# Editing a minibinder against a DUF2442 domain-containing protein

The target is a DUF2442 domain-containing protein.

Target sequence: MSSTLPAHLTLDELAQYPAPLPEVEVHGLDRGSYIVRLHQGNAISVLTDQNGETQRFTGTQWIGRTLAPLGFTHGTLTWADADDEMIGTDVPPVSAQQRMAYGVRVAFNHTCL

Starting binder: PPTVYYVDGYEERISVKTAEELEEYLLNNKYVDMILEYPKDGYIYFEVFRKDDSEVLYVMVLN

Computed backbone of the complex, before any changes:
Amino acid sequence: MSSTLPAHLTLDELAQYPAPLPEVEVHGLDRGSYIVRLHQGNAISVLTDQNGETQRFTGTQWIGRTLAPLGFTHGTLTWADADDEMIGTDVPPVSAQQRMAYGVRVAFNHTCL
Amino acid sequence: PPTVYYVDGYEERISVKTAEELEEYLLNNKYVDMILEYPKDGYIYFEVFRKDDSEVLYVMVLN
């Protein structure tokens, strides 16, 4: 059985996503902002708001509070290089797989009942 | 068996056998929101983010 992960997902769509759930990437940007990417196989999806714009978070705790109720237990924190080459340019120095391999584990608490 | 230390608090040490046991112990606390876990310099660091916005650091020796 294979699942096709779309390039973009809203929180409402993610909340309805069928098992197995994708792997969570918590990606840190400059200026203390974070975004969420979802990985399943080689497919990568970006979490967006209802307008299709990438959803930003001001801290990792907000990501945990948002994702844990949806059934996510952990993810991988990765960091953007200070390099702007990723935006509209051709050659990133690090693959997505390498970024996930060098990231740090984030465990979300889901025992808030 | 590895020994765990509170680095930023005056809390008592916790004796656990593995990093998985420590993670499970920390996540069974209602006052914990999330944990960052990373290896560094022969240790595993657990940065614990609590619901009152405080942070606590646990450090475990890698074997």

All structures and changes in binding described here are computed, and none has been tested by experiment.

## Trial 1: leucine 27 to tyrosine

Leu27, in the binder's first helix, rests against target Asn109 and hydrogen-bonds to it through the backbone. With tyrosine here, computed binding goes down sharply, and the starting design remains the running best. The model finds no convincing placement for the variant, perhaps because a long, rigid ring cannot fit where leucine does.

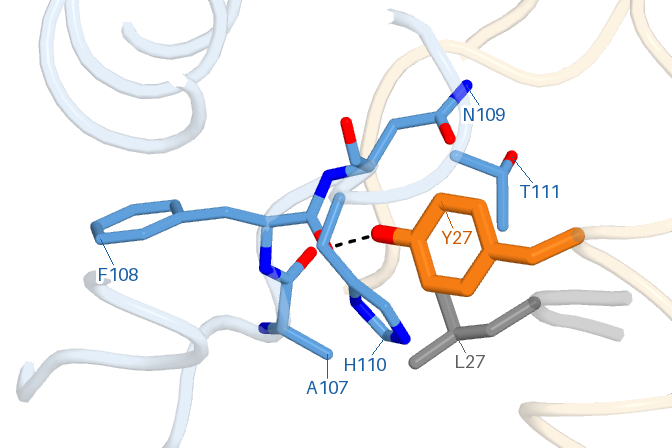
Leucine 27 to tyrosine, with the old side chain in gray, the new one in orange and target residues Ala107 through Thr111 in blue. Dashes in these pictures mark polar contacts in a single prediction; the text follows the consensus of the predictions, so the two can differ.

## Trial 2: leucine 36 to isoleucine

Leu36, on the binder's second strand, touches target Leu77 and Val106. The edit is predicted to boost binding, and this variant becomes the running best. Ile36 keeps both partners, while binder Lys51 gains contact with target Cys112. Isoleucine branches close to the backbone and favors strands, so it may steady this segment while staying hydrophobic.

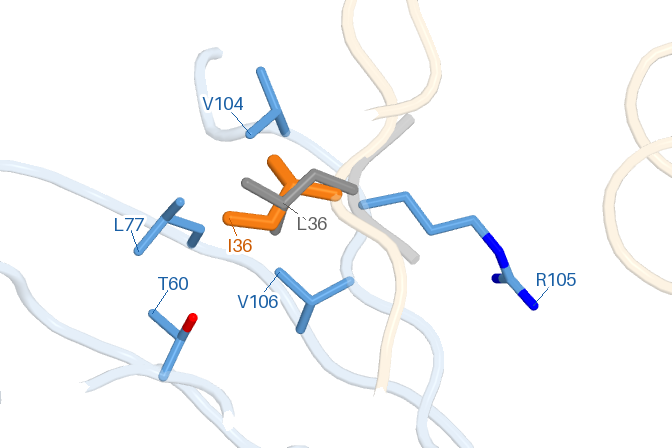
Leucine 36 to isoleucine, near target Thr60, Leu77 and Val106.

## Trial 3: glutamate 12 to proline, isoleucine 35 to tryptophan, glutamate 37 to methionine

Binder Glu12 lies in a loop with no lasting target contact. On the second strand, Ile35 and Glu37 pair backbone to backbone with target Ala107 and Arg105, respectively, and Glu37 also lies against that arginine and forms a salt bridge with it. Computed binding goes up, and all three edits are carried forward.

Pro12 stays off the interface, and the strand pairing survives. Trp35 now covers target Ala107, while Met37 lies along target Arg105 without the salt bridge. The helix's backbone bond to target Asn109 passes from binder Leu27 to Leu26, and Leu27 reaches target His110. Binder Glu23 and Ile36 lose touch with target Ala107 and Val106, respectively. The broad tryptophan ring may help by burying more surface, but its effect is not isolated.

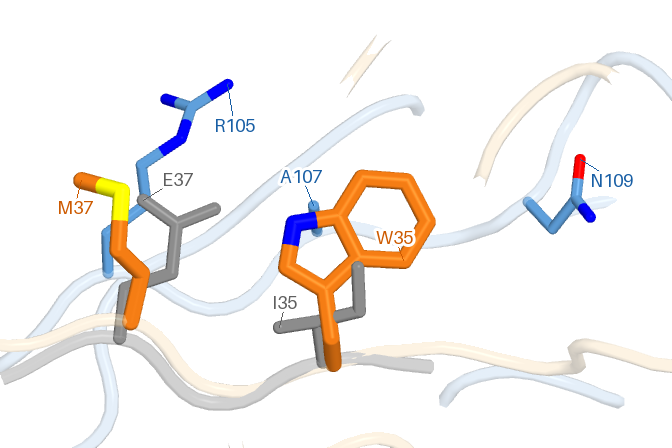
Isoleucine 35 to tryptophan and glutamate 37 to methionine, beside target Arg105, Ala107 and Asn109.

## Trial 4: glutamate 55 to lysine

Glu55, on the binder's fourth strand, has no regular partner on the target. Computed binding is essentially unchanged, so the running best stands. Lys55 finds no partner either, which probably explains why reversing the charge matters so little.

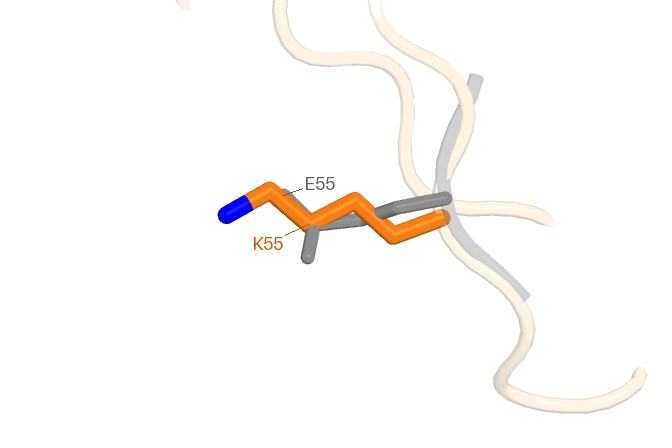
Glutamate 55 to lysine, with no target residue near enough to draw.

## Trial 5: proline 1 to serine, tyrosine 6 to glutamine, arginine 13 to glutamate

Binder Pro1 and Arg13 sit in loops and Tyr6 in the first strand, none in sustained contact with the target. By the model, the variant is about as likely to bind as the running best, and it is set aside. The replacements also stay off the interface.

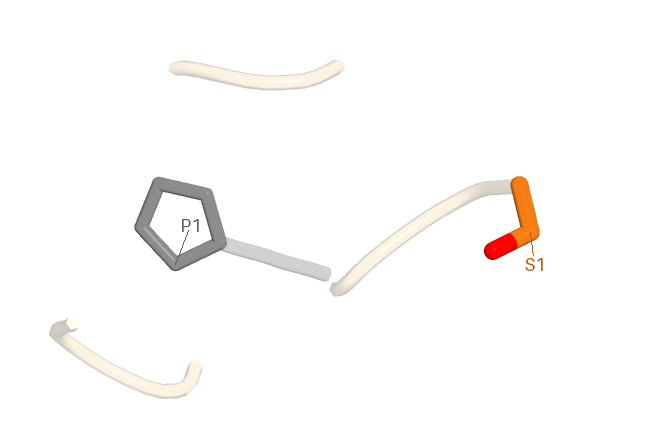
Proline 1 to serine, with the old binder superimposed on the new pose and no target residue in range.

## Trial 6: leucine 26 to serine, asparagine 28 to isoleucine, arginine 50 to aspartate

In the binder's helix, Leu26 makes a backbone hydrogen bond to target Asn109, and Asn28 grazes target Thr111 and Cys112. Arg50, on the third strand, just reaches target Arg65. Together the edits are predicted to diminish binding greatly, and they are dropped. No reliable complex emerges. Serine may weaken the helix's hydrophobic support, though either of the other edits could be responsible.

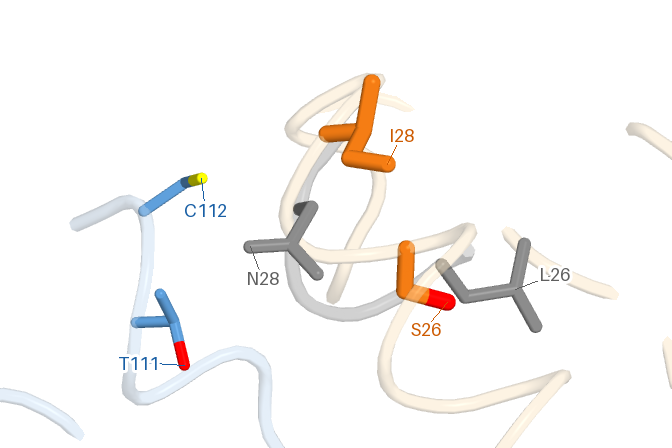
Leucine 26 to serine and asparagine 28 to isoleucine, overlaid on the earlier pose near target Thr111 and Cys112.

## Trial 7: asparagine 28 to leucine, methionine 37 to valine, lysine 51 to tryptophan

Binder Asn28 brushes target Thr111 and Cys112, and Met37 pairs with target Arg105. Lys51, in a binder loop, hydrogen-bonds through its backbone to target Arg65 and also bonds to the backbone of target Cys112. Computed binding falls steeply, leaving the running best in place.

Leu28 still brushes the cysteine and Val37 keeps methionine's contacts, but Trp51 leans on target Arg65 with neither hydrogen bond. New contacts from binder Leu27 to target Thr111 and binder Trp35 to target Asn109 do not compensate. The lost bonds are a plausible cause.

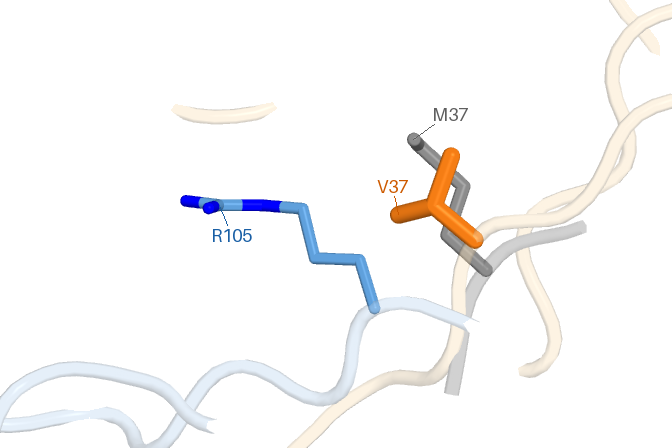
Methionine 37 to valine, beside target Arg105.

## Trial 8: lysine 30 to isoleucine

The binder's loop residue Lys30 lies against target Cys112. Computed binding holds level, and the edit is not kept. Ile30 makes the same contact, suggesting that either side chain supplies enough nonpolar surface.

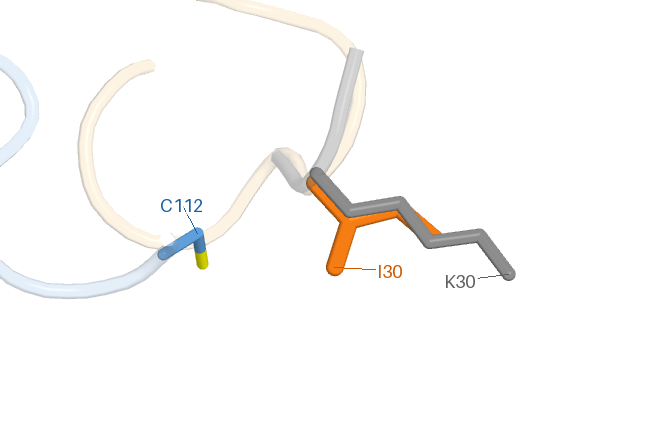
Lysine 30 to isoleucine, next to target Cys112.

## Trial 9: methionine 34 to tyrosine, isoleucine 36 to asparagine

Binder Met34 nestles among target Thr60, Gln61, Val106 and Phe108, while Ile36, on the same face of the strand, meets target Leu77. The model makes this variant far less likely to bind, and it is discarded. Its position on the target is uncertain. Tyrosine may crowd a space suited to flexible methionine, and asparagine would put a polar amide against a hydrophobic patch.

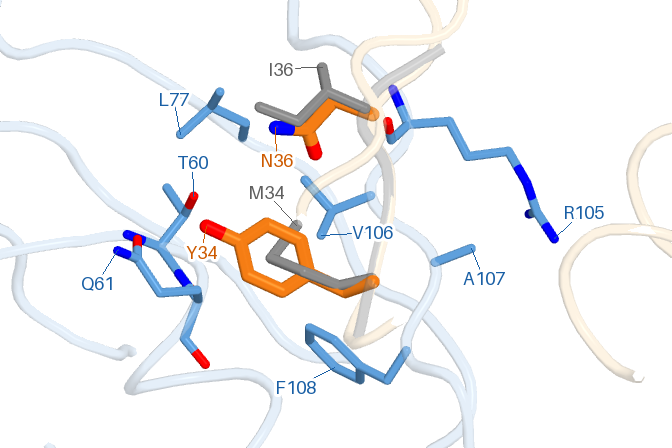
Methionine 34 to tyrosine and isoleucine 36 to asparagine, overlaid on the earlier pose among target Thr60, Gln61, Leu77, Val106 and Phe108.

## Trial 10: leucine 27 to glutamate, tryptophan 35 to tyrosine

In the running best, Leu27 touches target Asn109, His110 and Thr111, and Trp35 pairs with and covers target Ala107. A large drop in computed binding follows, so neither edit stays. There is no dependable pose to inspect. Burying a charge in leucine's place could be costly, as could shrinking the aromatic ring.

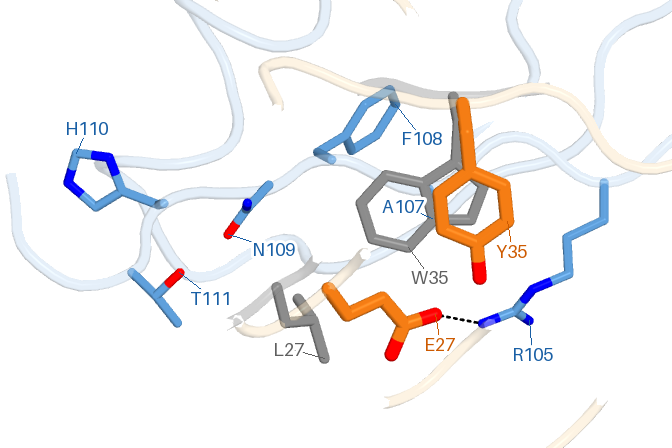
Leucine 27 to glutamate and tryptophan 35 to tyrosine, near target Arg105 and Ala107 through Thr111.

## Trial 11: lysine 51 to leucine

Binder Lys51 ties its loop to target Arg65 and Cys112 by hydrogen bonds. This edit alone is predicted to diminish binding severely, and lysine is retained. Leu51 only skims target Arg65, binder Asp53 loses its salt bridge to that arginine, and binder Met34 loses target Phe108. As with tryptophan earlier, removing lysine's amine seems to release a polar anchor.

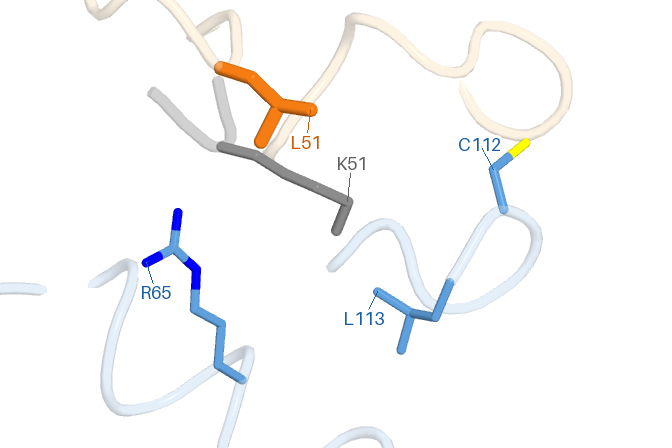
Lysine 51 to leucine, with target Arg65, Cys112 and Leu113.

## Trial 12: isoleucine 36 to histidine, phenylalanine 49 to proline

Binder Ile36 contacts target Leu77, and Phe49, on the third strand, lightly touches target Thr60 and Gln61. Computed binding goes far down, and the running best is unchanged.

His36 touches target Leu77 and Val106 and hydrogen-bonds to Thr60, and binder Leu27 and Trp35 also gain contacts. However, binder Lys30 leaves target Cys112, and binder Lys51 and Asp53 lose their bonds to target Arg65. Proline lacks a backbone amide hydrogen and may distort the strand leading to Lys51, though histidine could also contribute.

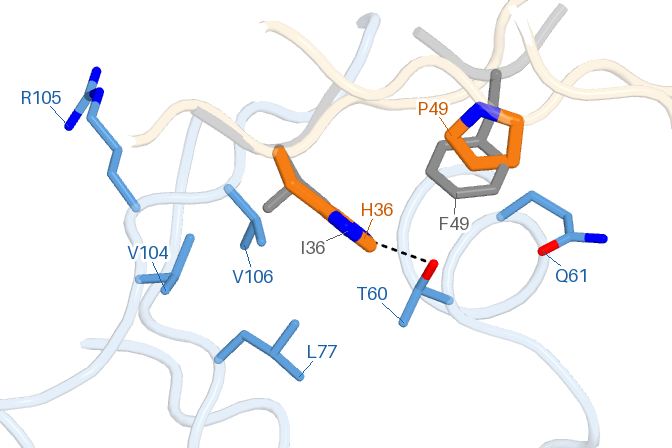
Isoleucine 36 to histidine and phenylalanine 49 to proline, near target Thr60, Gln61, Leu77 and Val106.

## Trial 13: leucine 27 to lysine, valine 32 to leucine

Binder Leu27 sits against target Asn109 through Thr111, while the binder's loop residue Val32 offers that asparagine a backbone hydrogen bond. The variant is much less likely to bind, by the model, and is not adopted. It has no well-defined docking position. Lysine may suit leucine's site poorly, or the larger residue at 32 may displace the loop.

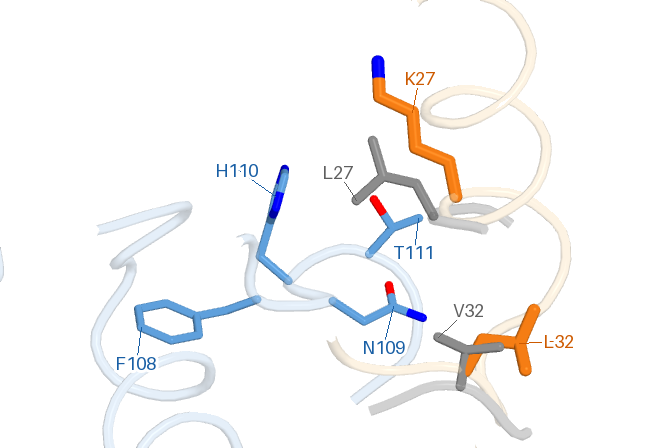
Leucine 27 to lysine and valine 32 to leucine, overlaid on the earlier pose beside target Phe108 through Thr111.

## Trial 14: methionine 37 to glutamate

Binder Met37 lies along target Arg105 and pairs with its backbone. Restoring glutamate leaves computed binding about where it was, so methionine stays. Glu37 keeps both contacts and regains the salt bridge, whose benefit may be offset by the cost of shedding water. This suggests that the gain in trial 3 owes more to Trp35 or Pro12.

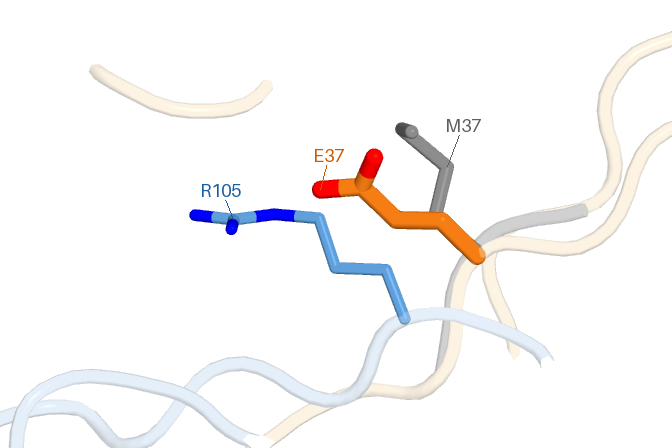
Methionine 37 to glutamate, alongside target Arg105.

## Trial 15: valine 32 to alanine, isoleucine 36 to serine

Binder Val32 bonds to target Asn109, and binder Ile36 rests on target Leu77. The pair of edits is predicted to diminish binding markedly and is left behind. Ala32 preserves the backbone bond, but Ser36 loses the leucine and merely grazes target Val104 through Val106. Binder Met37 stops resting on target Arg105 and binder Lys51 loses its bond to target Arg65, although binder Trp35 reaches target Asn109. Lost hydrophobic bulk probably loosens the strand.

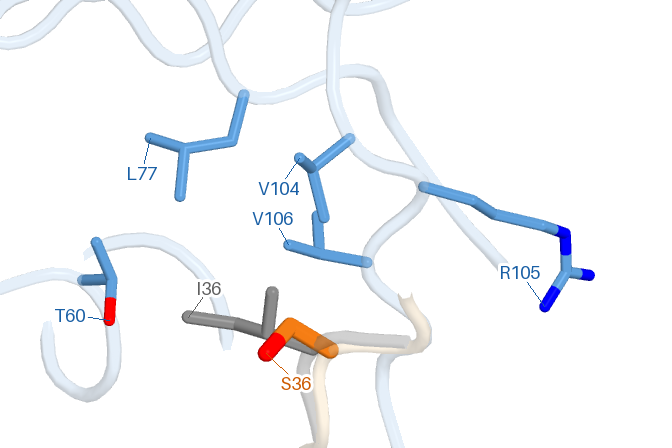
Isoleucine 36 to serine, near target Thr60, Leu77 and Val104 through Val106.

## Trial 16: leucine 27 to threonine, methionine 34 to tryptophan, isoleucine 36 to tyrosine

All three binder residues face the target: Leu27 at its Asn109 loop, Met34 around its Thr60 and Phe108, and Ile36 at its Leu77. Computed binding drops heavily, and the running best holds. The model cannot settle on a complex. Two large rings may overfill one face of the strand, and threonine may cover the target loop poorly.

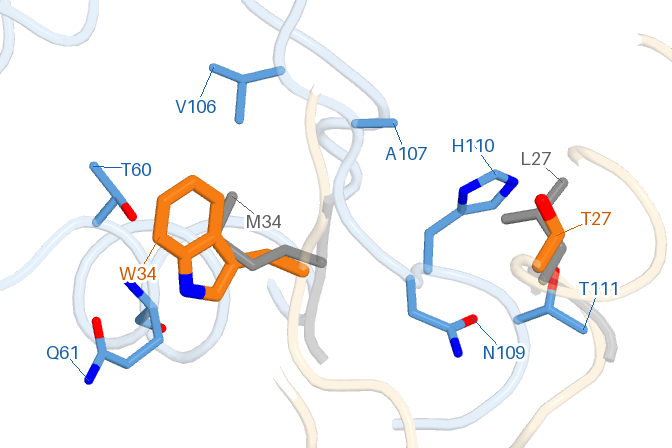
Leucine 27 to threonine and methionine 34 to tryptophan, overlaid on the earlier pose near target Thr60, Gln61, Val106 and Asn109 through Thr111.

## Trial 17: tyrosine 6 to glutamine, leucine 22 to phenylalanine

Neither Tyr6 in the binder's first strand nor Leu22 in its helix touches the target consistently. By the model, the variant is more likely to bind, and it becomes the running best. The new residues also stay off the interface, but binder Glu23 now lies against target Arg105 and binder Trp35 against target Asn109. Phe22 might adjust how the helix sits, though the contacts do not establish a cause or separate the edits.

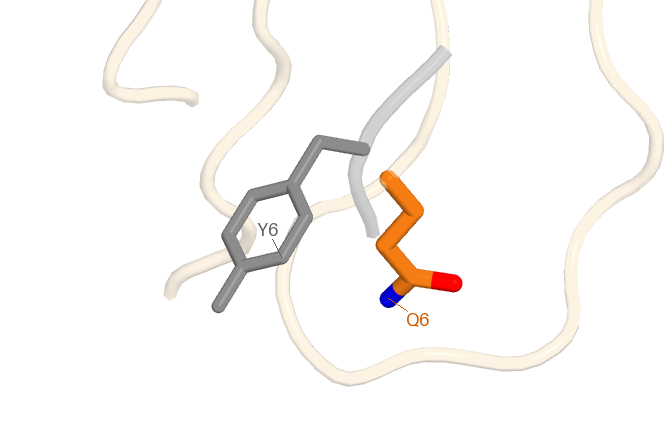
Tyrosine 6 to glutamine, with no target residue close enough to show.

## The overall best design and what the target favors

The design from trial 17 is the overall best, with computed binding far above the start. It carries Gln6, Pro12, Phe22, Trp35, Ile36 and Met37.

Final binder: PPTVYQVDGYEPRISVKTAEEFEEYLLNNKYVDMWIMYPKDGYIYFEVFRKDDSEVLYVMVLN

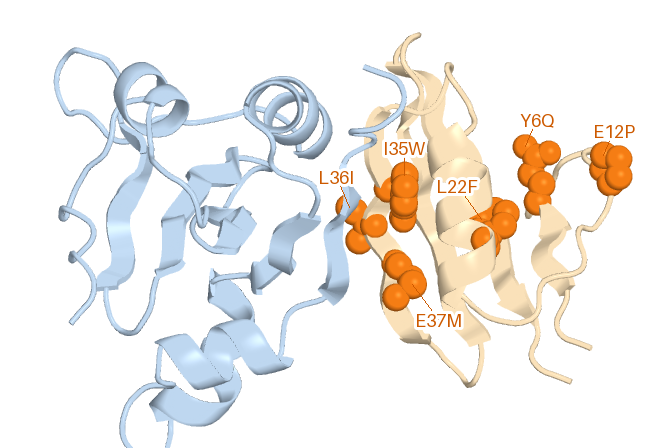
The whole final complex, with the target pale blue, the binder pale orange and side chains that differ from the start as orange spheres.

The predictions favor a binder strand whose residues 33, 35 and 37 pair with the backbone of target Asn109, Ala107 and Arg105. One face does best with medium-sized hydrophobic side chains: Met34 against target Thr60, Gln61 and Phe108, and Ile36 against target Leu77. On the other face, Trp35 covers target Ala107, and position 37 accepts methionine or glutamate.

Around that strand, the favored design places Leu27 against target Asn109 through Thr111, bonds Lys51 to target Cys112, and sets Asp33 and Asp53 against target Arg65. The predictions argue against tyrosine at binder position 27 and leucine at 51. Less directly, since those edits come in combinations, they also discourage polar or charged residues at 27, aromatic rings at 34 or 36, small polar residues at 36, and proline in the third strand.